Researcher: The target is the acyl carrier protein AcpXL from Gammaproteobacteria: MTTLERLQALLVKHNQVTHGDLVPAASLEALGLDSMDTIDLLFNIEDEFNITVPRDQAPLKTLQDVVDYIDRLVSEQHVQPAIEERGP

The starting nanobody, numbered sequentially along its chain, is: QVQLVESGGGLVQAGGSLRLSCAASGSISFIPEMGWYRQAPGKQRELVAVILFLLEPKYADSVEGRSTISSDNAKNTVYLQLSSLKPEDTAVYYCNAKEVPGRYSRDTDDYWGQGTQVTVSS

Predicted complex (target, then binder):
């Protein structure tokens, strides 16, 4: 599944948003998310994509902006750790 | 626990400007919403401006176009710039921070400052 499709699924499942409203150009404000909804979304994104989202992240305007940001974080944080821990 | 310290209030002429500061200190986890409320004599406390996580800042209609909220996250500080001040802006301005204590918690801990007086003379 694409990042967009995965994000849409999270929003439908957890934030009571109709899938038809989740076009890439959709404004996050127009989706009716309040501040607690964005916090829940933050945690759902971190768990789904196995990333850490900075808590001081600047505002994102559209669903596509969120997709692009997720893709960037995945790329930065999922750089394959060749061998991080083998013991001492 | 979070402590909030406001500064920047005072007496100003109508048409003037002020910058309010609110510094958060103490044991801070995650503060997704932080900003300013005000209470004029005989009125209920009302929102002025708030910075939100991932969303654009929100402003009351009465100050939209005349106010800017900003933050310095390195200092856990938010600022409210008020310009074109009117006598109607006279109020005690309170800093508010909503802290989320844990993942997926729907409860927030609300913290309030002691307030700073803004008085706008004609």

Where do they meet?

Modeller: On a largely helical face of the target, where hydrophobic M36, I39, L42 and F43 lie among acidic D37, D40, E46 and D47. Neighbouring target loops supply R55, Q57 and L60. All structures and binding effects here are computed, not measured.

Researcher: In the first round, how do E33->S in CDR1 and T108->Y in CDR3 alter predicted recognition?

Modeller: It is about unchanged. Serine keeps the hydrogen bond to target S35, and tyrosine reaches target I39 as well as M36. But the pose shifts and other contacts go, perhaps cancelling the gain. The starting sequence remains the working design.

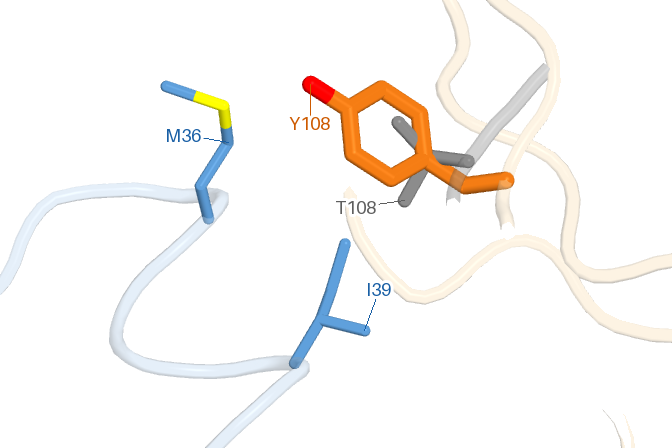
T108->Y beside target M36 and I39, with the old binder overlaid on the new pose; old side chains are gray, new ones orange and target residues blue. The close-ups each come from a single predicted structure, whose polar contacts are dashed; the discussion ignores those that don't recur across predictions.

Researcher: Is the variant with F30->W, in CDR1, predicted to bind more tightly than the working design?

Modeller: Yes, more tightly. Phenylalanine lies against target I39, L42 and R55; tryptophan keeps these and adds F43. Its larger ring probably covers the hydrophobic patch better, outweighing lost hydrogen bonds to target S35 and L60. This becomes the working design.

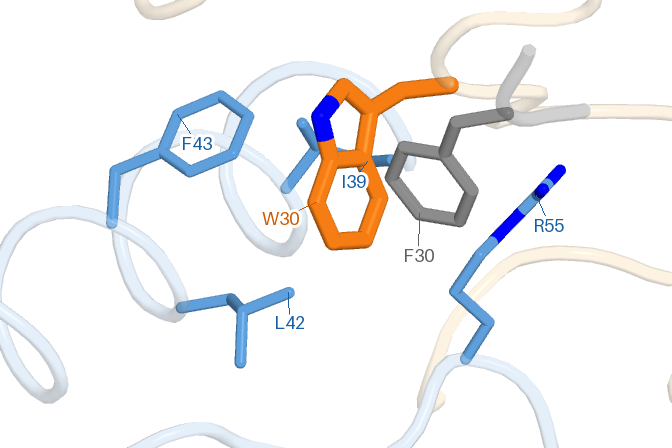
F30->W with target I39, L42, F43 and R55.

Researcher: Would L54->Y in CDR2 with Y104->S in CDR3 tighten or loosen the modelled grip?

Modeller: Loosen it. The new tyrosine gains target L42 and Y69 while leaving Q57. Serine, however, makes no lasting contact, whereas binder Y104 hydrogen-bonds to target F43, N44 and D47. That loss is the likelier cause, and neither mutation is kept.

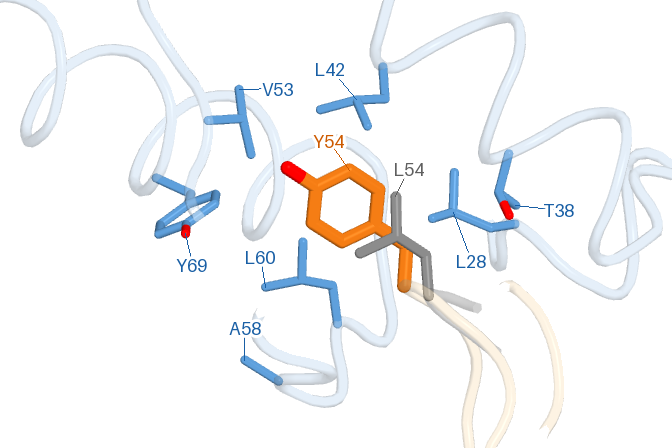
L54->Y among target L28, T38, L42, L60 and Y69.

Researcher: Is the variant with W30->F and P32->F, both in CDR1, predicted to be worse at binding?

Modeller: Yes, worse. Restoring phenylalanine at binder position 30 gives up target F43, while the ring at 32 meets only what proline already does: target S35, M36 and I39. Undoing the earlier gain could explain this, so the working design stands.

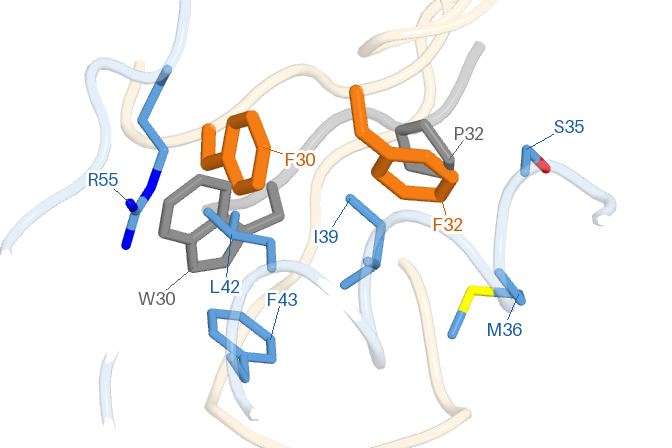
W30->F and P32->F with target S35, M36, I39, L42, F43 and R55.

Researcher: Would Y104->P and R106->Q in CDR3 likely compromise the hold?

Modeller: Yes, a weaker hold is predicted. Proline loses the tyrosine's hydrogen bonds. Binder R106 forms salt bridges with target D37 and D40, but neutral glutamine only grazes D40. Either loss could matter, and both mutations are dropped.

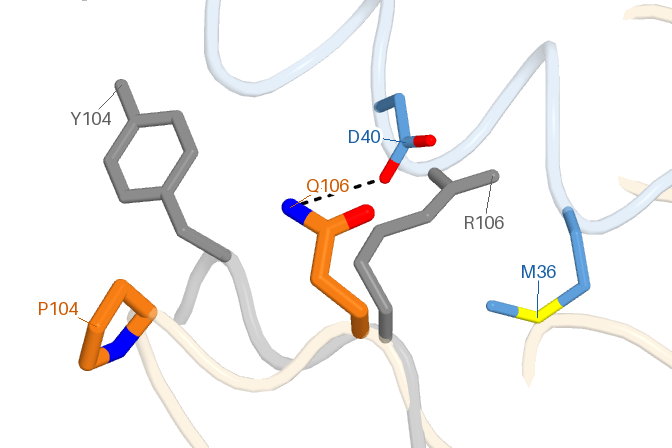
Y104->P and R106->Q near target M36 and D40, with the old binder overlaid on the new pose.

Researcher: Is predicted binding preserved, improved or reduced after I28->V in CDR1 and L55->D in CDR2?

Modeller: Greatly reduced, with no reliable placement of the binder, so both are discarded. Binder I28 only brushes target R55, but binder L55 nestles against target L28, E29, D34 and T38. Aspartate there would replace a hydrophobic contact with a negative charge beside other acids, a plausible cause.

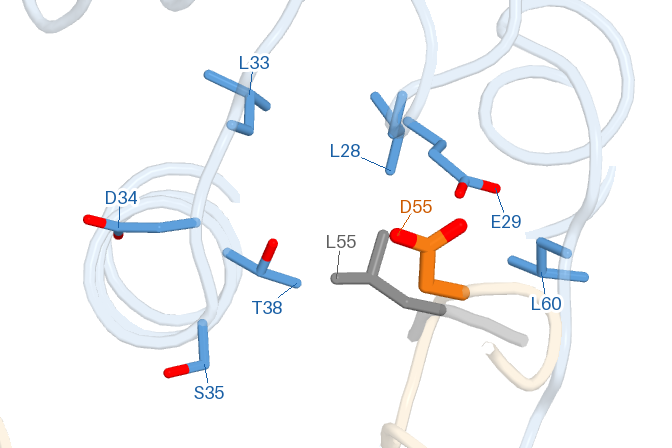
L55->D with target L28, E29, D34 and T38.

Researcher: How do S29->F in CDR1 and L52->P in CDR2 alter modelled recognition?

Modeller: It improves. Phenylalanine keeps serine's backbone hydrogen bond to target R55 and adds contact with target F43. Proline has less contact with target S35 than leucine, though binder P32 gains a backbone hydrogen bond there. Aromatic packing or a stiffer loop might contribute; both mutations join the working design.

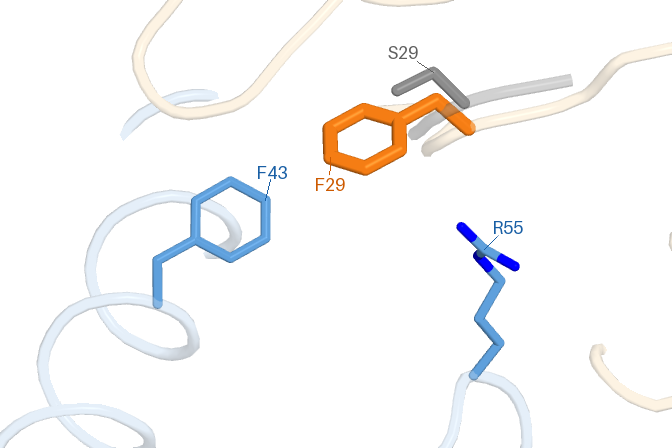
S29->F with target F43 and R55.

Researcher: With F53->H in CDR2 and Y104->K in CDR3, is tighter binding expected?

Modeller: No, far weaker. Histidine keeps the backbone hydrogen bond to target T38 but loses phenylalanine's packing against T38 and L42. Lysine trades tyrosine's contacts with target D40, F43 and N44 for a salt bridge to D47. The interface thins at both positions, which may explain the drop, and the pair is set aside.

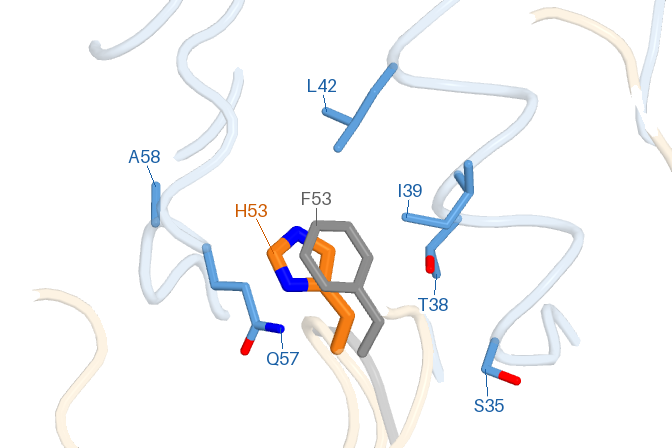
F53->H with target T38, I39, L42 and Q57.

Researcher: Would I28->E in CDR1 with R106->H in CDR3 tighten or loosen the predicted grip?

Modeller: Loosen it. Glutamate, like isoleucine, hardly reaches target R55. Histidine, shorter than arginine and mostly uncharged, loses the salt bridges to target D34, D37 and D40, which probably accounts for the decline. Neither is kept.

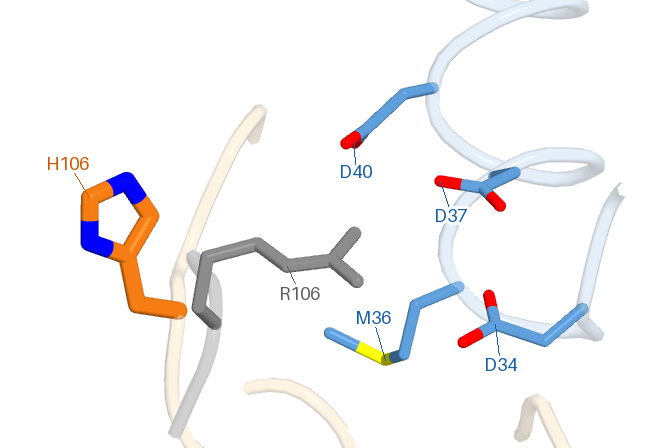
R106->H with target D34, M36, D37 and D40.

Researcher: Is the variant with F53->L in CDR2 and R106->Y in CDR3 worse at binding in the predictions?

Modeller: Yes, worse. Leucine retains only the backbone hydrogen bond to target T38, losing the ring's contacts with T38, I39, L42 and Q57. Tyrosine skims target M36 and cannot replace arginine's salt bridges. Both losses may count, and the working design stays.

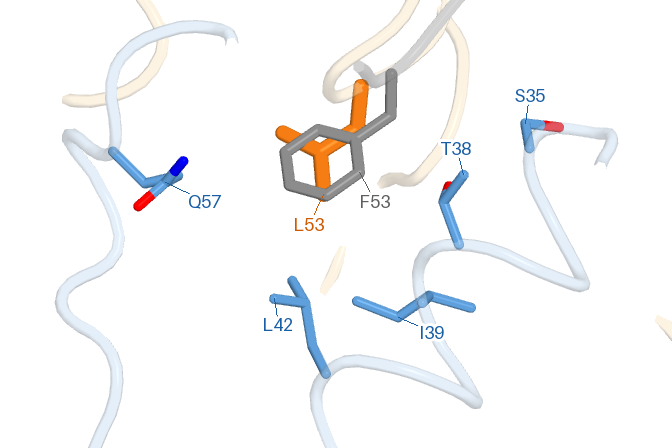
F53->L with target T38, I39, L42 and Q57.

Researcher: Would L54->I in CDR2 and R103->Y in CDR3 likely compromise the hold?

Modeller: Yes, severely in the prediction, which finds no dependable binding arrangement. Binder L54 fits against target L28, T38, L42 and L60, where isoleucine's different branching might sit poorly. Tyrosine removes the charge that pairs binder R103 with target E46 and D47. The effects cannot be separated, and both are dropped.

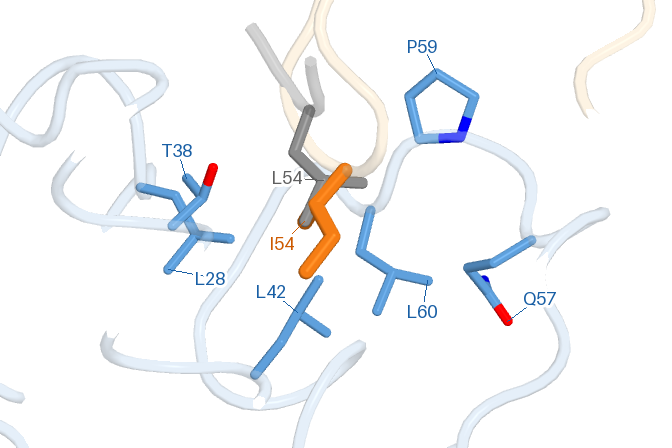
L54->I with target L28, T38, L42 and L60.

Researcher: Is modelled binding preserved, improved or reduced after E33->D in CDR1 and F53->H in CDR2?

Modeller: Improved, and both enter the working design. Aspartate hydrogen-bonds to target S35, where glutamate has no stable contact. This time histidine preserves packing against target T38, I39 and L42 and adds a side-chain hydrogen bond to T38. Its fit seems to depend on the accompanying mutations, so neither change earns sole credit.

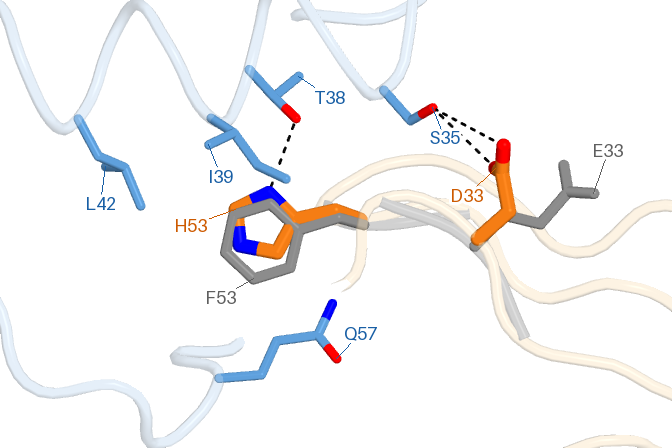
F53->H and E33->D with target S35, T38, I39, L42 and Q57.

Researcher: How do P101->V and Y104->K in CDR3 alter predicted recognition?

Modeller: It improves, and both are carried forward. Neither proline nor valine stays in contact with the target. Lysine again pairs with target D47, but now also keeps tyrosine's contact with F43 and hydrogen bond to N44. Framework residue N76 gains a hydrogen bond to target R55. Replacing proline may let the loop settle differently, though that is unproven.

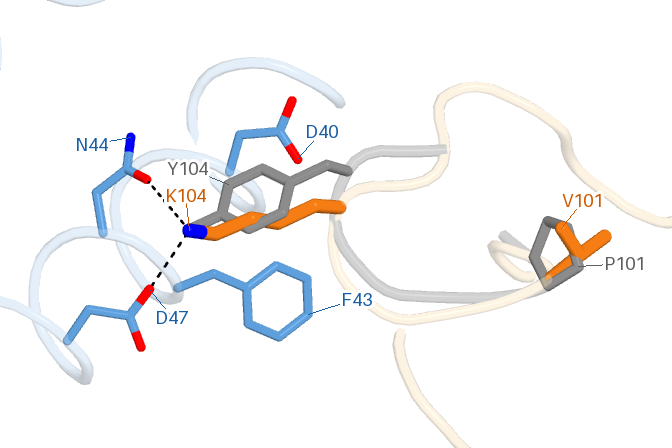
Y104->K and P101->V with target D40, F43, N44 and D47.

Researcher: Is the variant with P32->A, in CDR1, expected to bind more tightly?

Modeller: No, about as tightly, so proline stays. Alanine only brushes target S35, M36 and I39, which proline sits against, and the backbone hydrogen bond to S35 goes. New contacts from binder H53, L54 and V100 may compensate.

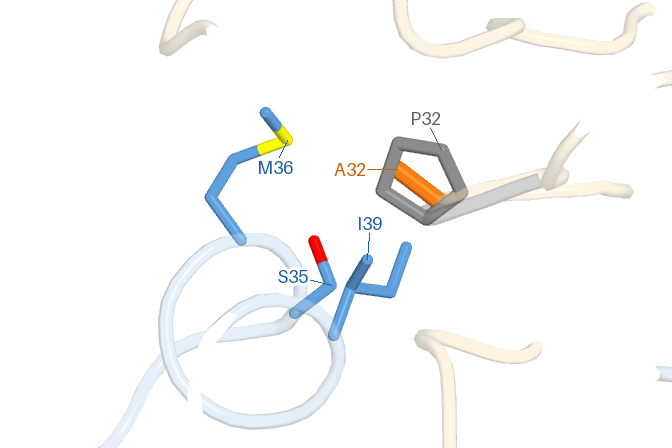
P32->A with target S35, M36 and I39.

Researcher: Would E99->D in CDR3 tighten or loosen the modelled grip?

Modeller: Loosen it, so glutamate stays. Neither side chain has a lasting target contact. Binder I28 and N76 lose touch with target R55, but that also happens with P32->A at no evident cost, so the contacts don't explain this result.

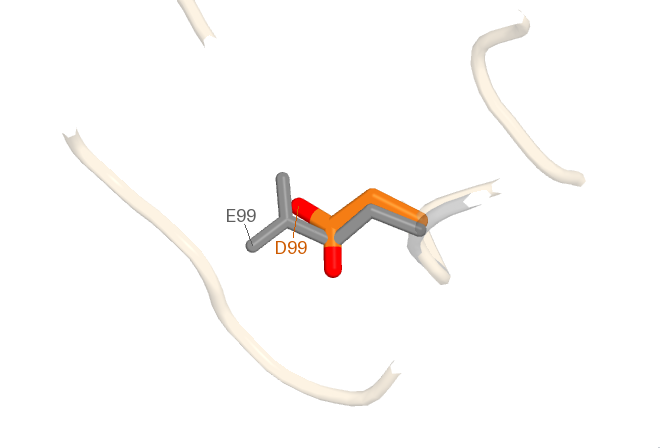
E99->D, with no target residue close enough to draw.

Researcher: Is the variant with W30->Y, in CDR1, predicted to be worse at binding?

Modeller: Yes, worse. Tyrosine retains target I39, F43 and R55 but misses L42 and P54. Like phenylalanine, it seems too small to span the whole patch, so tryptophan remains.

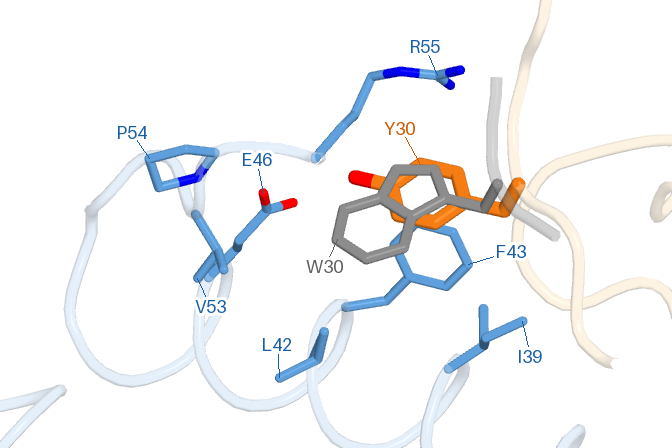
W30->Y with target I39, L42, F43, P54 and R55.

Researcher: Would P32->I in CDR1 and R106->G in CDR3 likely compromise the hold?

Modeller: Yes, the predicted hold weakens, and neither is kept. Isoleucine covers proline's target neighbours without the backbone hydrogen bond to S35. Glycine abandons the salt bridges to target D34, D37 and D40, probably the greater loss, since alanine is tolerated at binder position 32 without that bond.

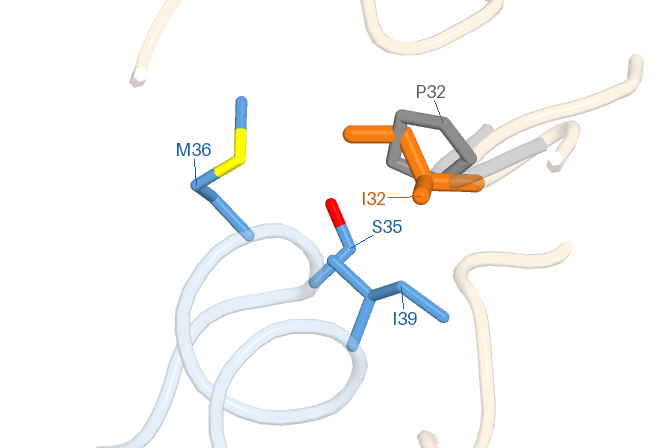
P32->I with target S35, M36 and I39.

Researcher: Which design comes out best overall?

Modeller: The one carrying S29->F, F30->W, E33->D, L52->P, F53->H, P101->V and Y104->K. It is predicted to bind far better than the start, through a confidently modelled interface: QVQLVESGGGLVQAGGSLRLSCAASGSIFWIPDMGWYRQAPGKQRELVAVIPHLLEPKYADSVEGRSTISSDNAKNTVYLQLSSLKPEDTAVYYCNAKEVVGRKSRDTDDYWGQGTQVTVSS

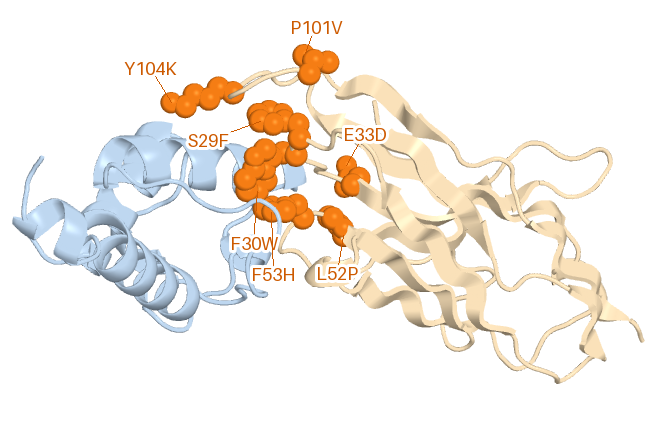
The final complex, with the target pale blue, the binder pale orange and side chains that differ from the start as orange spheres.

Researcher: What does this target want from a binder?

Modeller: The predictions favor aromatic cover for the hydrophobic patch and positive charge for the surrounding acids. The clearest evidence is for tryptophan at binder position 30, spanning target I39, L42 and F43, with binder F29 alongside. They also favor keeping binder L54 and L55 against target L28 and T38, R103 facing target E46 and D47, and R106 facing target D34, D37 and D40, although these were only changed in pairs.

Binder D33 and H53 supply hydrogen bonds to target S35 and T38, and binder K104 reaches target N44 and D47. That histidine and lysine appear to depend on context, since together they fare badly in an earlier design.

The predictions argue against smaller rings at binder position 30, an acid at 55, losing the positive charge at 103 or 106, and short side chains at 104. Even a conservative mutation without target contact, such as E99->D, can cost predicted binding.